# Reshaping a minibinder against CsoR

The target is the bacterial copper-sensing transcriptional repressor CsoR.

Target sequence: MKADKTEVLLLLKTAKGHIEGIMRMVEDDRYCMDISNQIFAVEALMRKTNNVVLKAHLLSCVRDTAKNGDVDKKIDELVSLFNTLMK

Starting binder: PPPPGSSKEEKEEAEKKRKELVKLFPILIKLVKELVEASKHDPEKAEKVYKAALEVIEKIFKVLQ

Folding the sequences together gives this model.
């Protein structure tokens, strides 16, 4: 993985703590819209985490291109990343 | 992409983001091709093109936020 492991792990640990909080809200029979809003907050954290991972991969791809220019292979990697991000 | 059941405004914003990404990725691909050529013979140009590519990457991920 090309991303900073500390940053990715921090985001994942935050999401884990949030999920545990949501579980307690369910156990406490909290209002469903409050639970839903917290679920969306976890989704946003996971999207942010994925963007951190993919951005680091893209930066590494560009940096490596400057050093070792197999243009066709690097273009294929960029197209694959584009398709992944458009999902 | 917008979640199922999204409002009209949310769907329009998602499509605007998609259109922006469709514009930005070809620019990035062109810059990568230029970076390869400049890296062979013109280090000063290669540095400028590299920095331009980094800026496009930042824009892509700002759109994705």
């Amino acid at each position: 993985m090309k991303a900073d492991k500390t940053e990715v792990l921090l985001l994942l640990k935050t999401a884990k703590g949030h999920i545990e909080g949501i579980m307690r809200m369910v156990e406490d029979d909290r209002y469903c819209m409050d639970i839903s809003n917290q679920i969306f907050a976890v989704e946003a954290l996971m999207r942010k985490t994925n963007n951190v991972v993919l951005k680091a991969h893209l930066l590494s791809c560009v940096r490596d291109t400057a050093k070792n220019g197999d243009v066709d292979k690097k273009i294929d990697e960029l197209v694959s990343l584009f398709n992944t991000l458009m999902k | 992409p917008p979640p199922p059941g999204s409002s009209k405004e949310e769907k329009e914003e998602a499509e605007k983001k998609r259109k922006e990404l469709v514009k930005l990725f070809p620019i990035l691909i062109k810059l990568v091709k230029e970076l390869v050529e400049a890296s062979k013979h013109d280090p000063e140009k290669a540095e400028k093109v590299y920095k331009a590519a980094l800026e496009v990457i930042e824009k892509i991920f700002k759109v994705l936020q």

All structures and binding effects described here are computed predictions, not laboratory measurements.

## The two binder helices

Predicted binding after L28A is reduced relative to the starting design, which remains the current lead. Binder Leu28, on the first helix, rests against target Leu58, whereas the alanine variant has no reliable placement. A lone methyl group probably fills too little of this space.

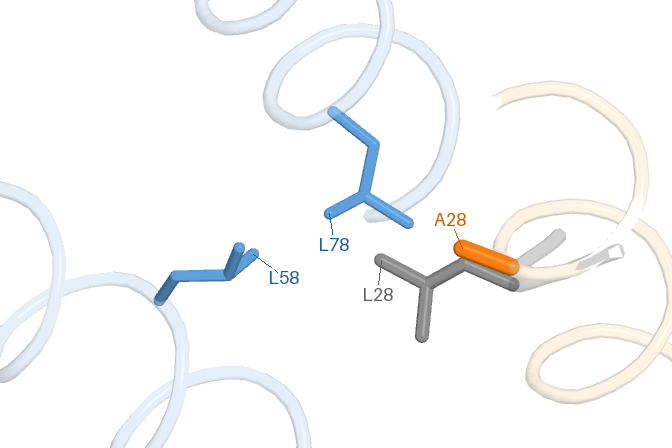
L28A beside target Leu58 and Leu78, with the old side chain gray, the new one orange and target residues blue. The close-ups each come from a single predicted structure, whose polar contacts are dashed; the text counts only contacts that most of the models share.

If I29L+E58W is applied, binding is expected to fall sharply. Binder Ile29 lies against target Ile75 and Leu78, while Glu58, on the binder's second helix, forms a salt bridge with target Lys55. The variant's position is uncertain, and either the lost charge or the altered shapes could be responsible.

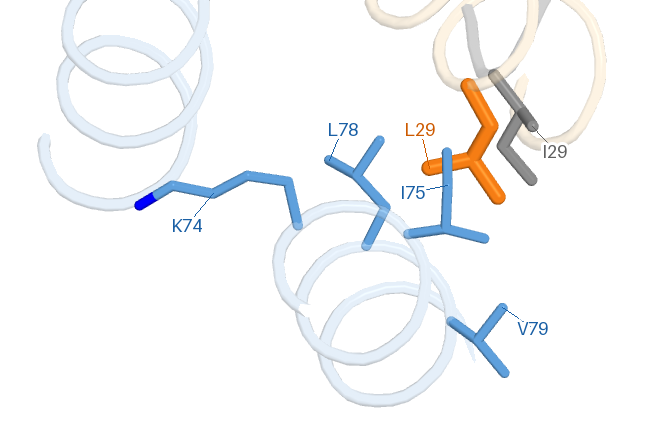
I29L, with the variant laid onto the earlier design's pose, near target Ile75 and Leu78.

The binder bearing L54R+F61Y is predicted to stick less well than the current lead. Its Arg54 meets target Leu59, which the leucine only grazed. Its Tyr61 keeps target Asn51 and Lys55 but loses target Leu54 and Leu85. The added hydroxyl may suit this greasy patch poorly, though neither swap is tested alone.

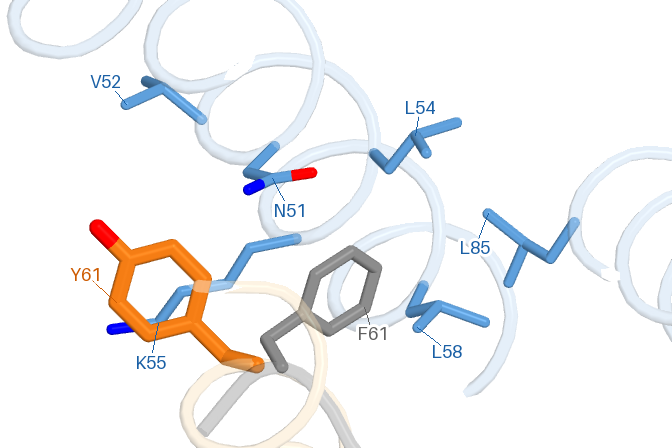
F61Y among target Asn51, Leu54, Lys55 and Leu85.

Modelled binding after I29Q+F61S is greatly reduced, and no dependable complex emerges. Binder Ile29 normally covers target Ile75 and Leu78, and binder Phe61 reaches target Leu54 and Leu85. Polar replacements plausibly give up the benefit of hiding both hydrophobic patches from water.

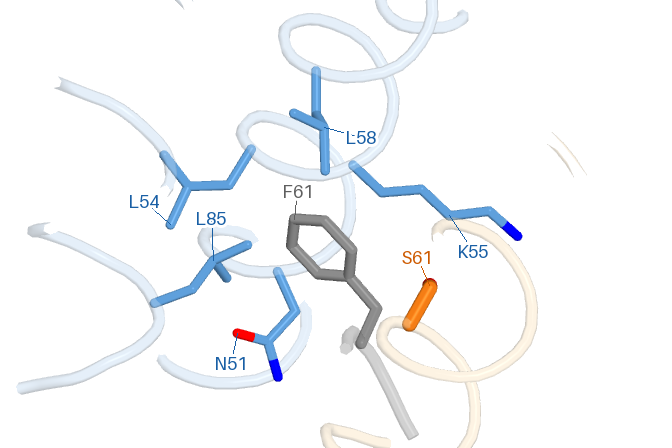
F61S with target Asn51, Leu54, Lys55 and Leu85.

With L21K+V32L applied, binding is expected to go down. Binder residue 21 still touches target Met86, but now brings a charge beside that nonpolar side chain. Binder Leu32 adds target Val62 and Thr65 to valine's contact with Leu78, while binder Ile29 loses that target leucine. Wider reach at one position does not guarantee a better variant.

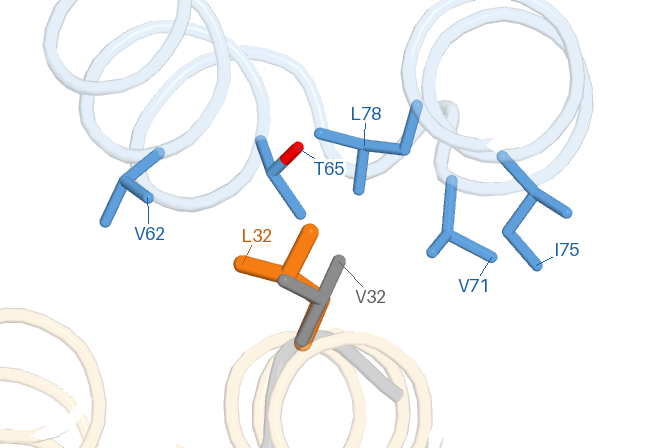
V32L amid target Val62, Thr65 and Leu78.

The I60H variant is predicted to hold the target far more weakly than the current lead, and cannot be placed with confidence. Binder Ile60 only brushes target Leu85, so its contacts do not explain so large a loss. Histidine might disturb the binder's own helix packing.

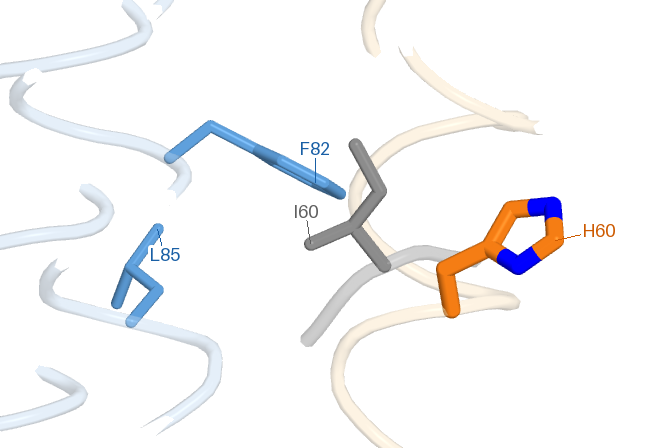
I60H near target Phe82 and Leu85.

Computed binding after V22F+A53T+L64Q is about unchanged, so the starting design stays. Binder Phe22 makes fuller contact with target Phe82 and Met86, as does binder Thr53 with target Val62, and binder Gln64 keeps target Leu85. Losses elsewhere may offset the gains, since binder Ile29 parts from target Ile75.

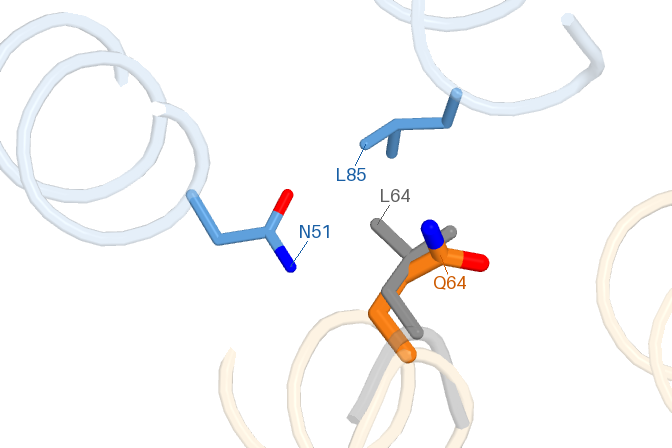
L64Q beside target Asn51 and Leu85.

## The target's loop and its flanking helices

If V32L+S39R is applied, binding is predicted to go up, and this variant becomes the current lead. Binder Leu32 again spans target Val62, Thr65 and Leu78. Where binder Ser39 scarcely reached target Ala66, Arg39 hydrogen-bonds to the backbone of target Thr65 and Gly69 and leans on Asn68 in the target's loop. Arginine's length and hydrogen-bond donors suit the exposed carbonyls at a helix end. Because V32L also appears in a weaker variant, the accompanying swap seems to matter.

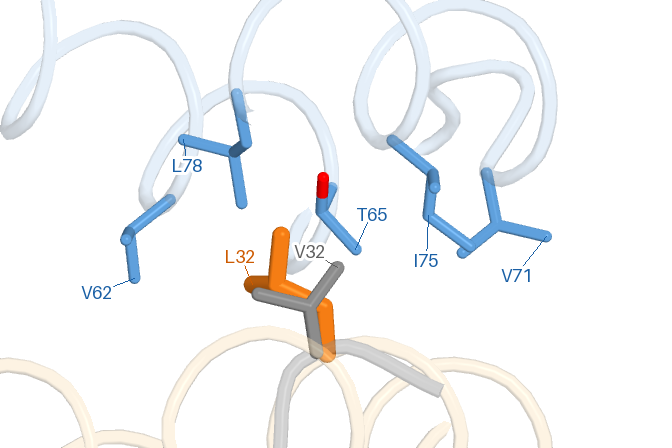
V32L with target Val62, Thr65, Ile75 and Leu78.

The binder bearing I57T is expected to stick less well than this new lead. Its residue 57 keeps target Leu58 and Leu59 but loses Val62. Threonine is smaller than isoleucine and puts a hydroxyl among hydrocarbons, where shedding water is probably costly.

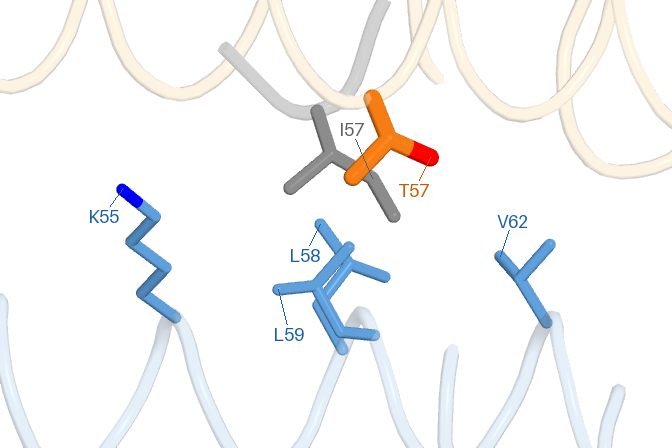
I57T facing target Leu58, Leu59 and Val62.

Predicted binding after L28E+I57V is improved, and both swaps are carried forward. Binder Val57 touches the same target leucines as the similarly shaped threonine, suggesting that polarity, more than size, was the earlier problem. Binder Glu28 loses target Leu58 but keeps Leu78, perhaps through methylene groups that alanine lacks. Binder Phe25 also gains target Leu78 and Leu81. Neither swap can be credited alone.

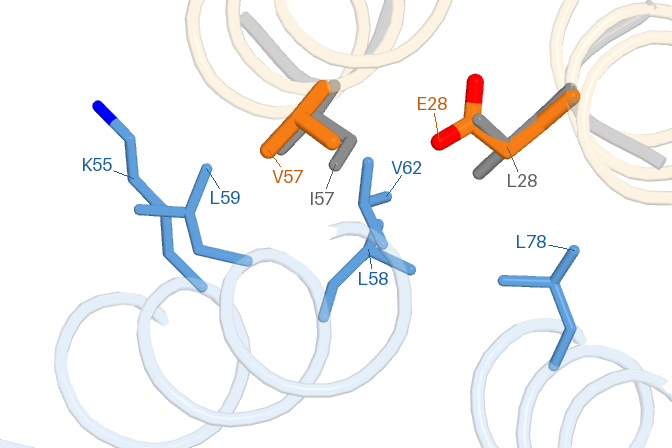
L28E+I57V with target Leu58, Leu59, Val62 and Leu78.

Applying F25Y+I29Q+L64F is expected to lower binding steeply. Binder residue 25 gains target Val79 but gives up Leu81 and Leu85. Binder Gln29 keeps target Ile75 while losing Leu78, and binder Phe64 stays on target Leu85. Polar groups on this hydrophobic face are a likely cost, although the bulkier residue 64 may contribute.

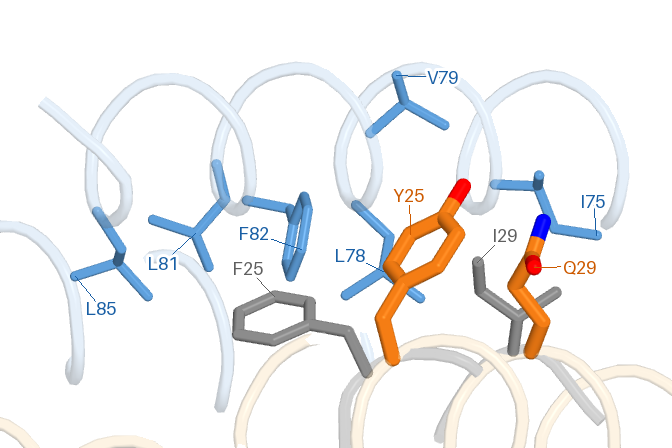
F25Y+I29Q against target Ile75, Leu78, Val79 and Phe82.

The V36G variant is predicted to stick better than the current lead and takes its place. Binder Val36 sat against target Val71, which glycine hardly reaches. Meanwhile, binder Arg39 gains hydrogen bonds to the backbone of target Ala66 and Lys67. Removing a side chain may let the loop settle against the arginine, outweighing glycine's usual cost in a helix.

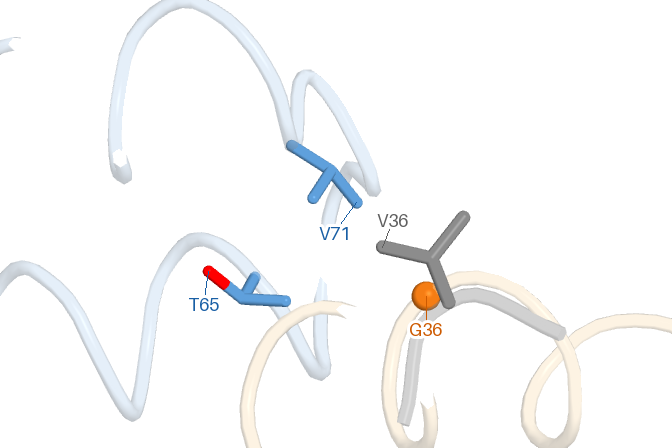
V36G near target Thr65 and Val71.

Computed binding after L35V+R39E is much reduced. Binder Val35 preserves leucine's contacts with target Thr65 and Ala66, but binder Glu39 loses the hydrogen bonds and merely skims target Ala66. A carboxylate cannot donate hydrogen bonds to carbonyls, making R39E the likelier cause, though it is not isolated.

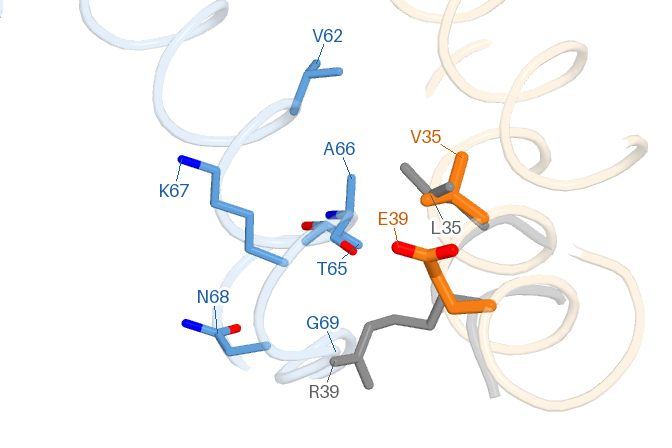
L35V+R39E alongside target residues Thr65 through Gly69.

## The patch around target Asn51 and Leu85

If L64F is applied alone, modelled binding goes down. Binder Leu64 touches target Leu85 and, in the current lead, makes a backbone hydrogen bond to target Asn51. Phenylalanine retains the packing but loses the bond, possibly because its ring displaces the end of the helix.

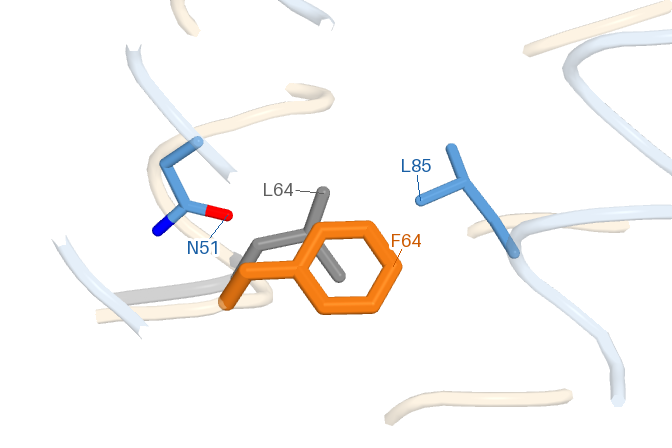
L64F with target Asn51 and Leu85.

The binder bearing F61W+L64T is predicted to grip less well than the current lead. Its Thr64 preserves leucine's interactions, while its Trp61 gains target Val52 and leaves target Leu54 and Leu58. As with tyrosine, the larger ring may fit poorly where phenylalanine sits, though threonine could share the blame.

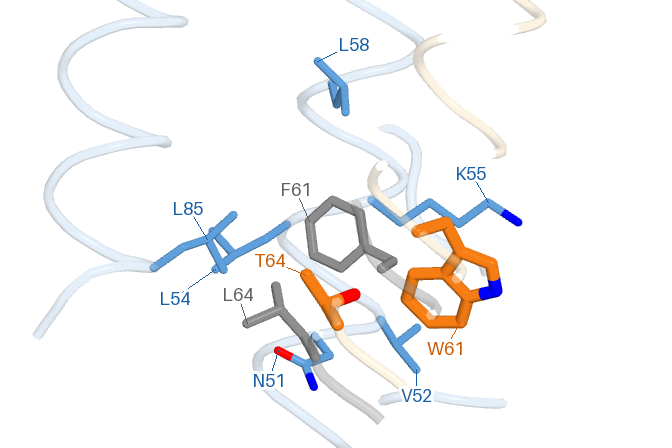
F61W+L64T among target Asn51, Val52, Leu54, Leu58 and Leu85.

## The surface around target Ala66 and Ile75

Predicted binding after L35F+Y50R is greatly reduced, with no trustworthy bound arrangement. Binder Leu35 normally meets target Thr65 and Ala66, and binder Tyr50 covers target Val62, Arg63 and Ala66. Phenylalanine could crowd this helix end, and the new arginine could repel target Arg63.

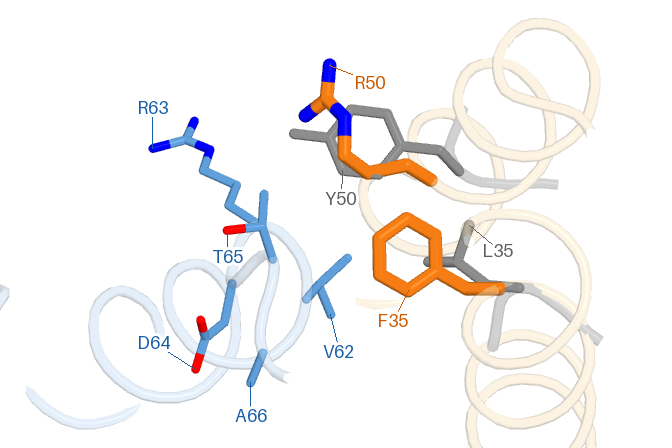
L35F+Y50R beside target Val62, Arg63, Thr65 and Ala66.

With P1S+K33L+E44A applied, binding is expected to go up, and all three swaps are kept. Binder Leu33 replaces a charged side chain against target Ile75, plausibly a better hydrophobic match. Binder Leu32 gains target Thr65 and Ile75, while binder Arg39 trades its bonds to target Ala66 and Lys67 for the Gly69 backbone. Binder Ser1 and Ala44 have no lasting target contact, but indirect contributions cannot be excluded.

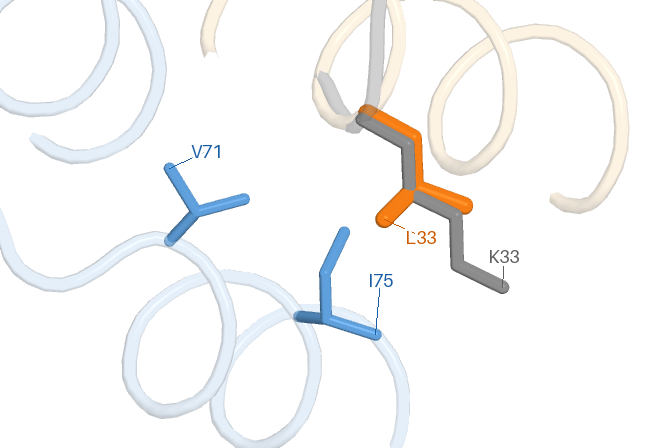
K33L near target Val71 and Ile75.

## The interface as a whole

The best design overall carries P1S+L28E+V32L+K33L+V36G+S39R+E44A+I57V. It is predicted to bind far better than the start, with a confidently modelled interface.

Final binder: SPPPGSSKEEKEEAEKKRKELVKLFPIEIKLLLELGEARKHDPAKAEKVYKAALEVVEKIFKVLQ

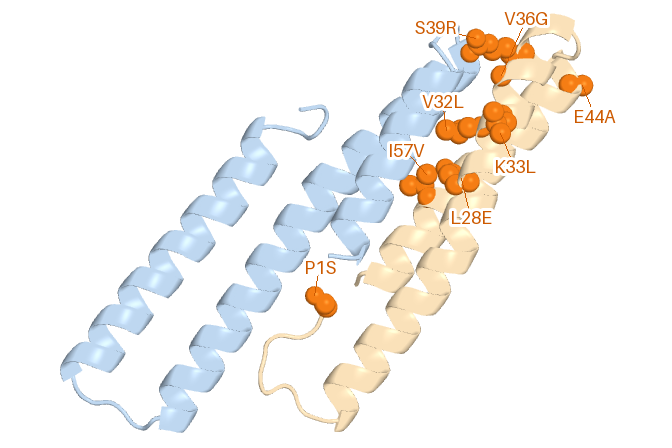
The whole final complex, with the target pale blue, the binder pale orange and side chains that differ from the start as orange spheres.

The predictions favor a largely hydrophobic face with polar anchors at its edges. On the binder's first helix, that means Phe25 against target Leu81, Phe82 and Leu85, and aliphatic residues at 29, 32 and 33 around target Ile75. At the target's loop, they favor a long hydrogen-bond donor at binder position 39, with glycine leaving room at 36. On the second helix, they favor Tyr50, a nonpolar residue 57, Ile60, Phe61 and Leu64, with Glu58 paired to target Lys55.

Swaps to avoid on their own are alanine at binder position 28, threonine at 57, histidine at 60 and phenylalanine at 64. Combined swaps also argue, less directly, against added polarity at 25 or 29, negative charge at 39, positive charge at 50, and either shrinking or enlarging the binder's Phe61.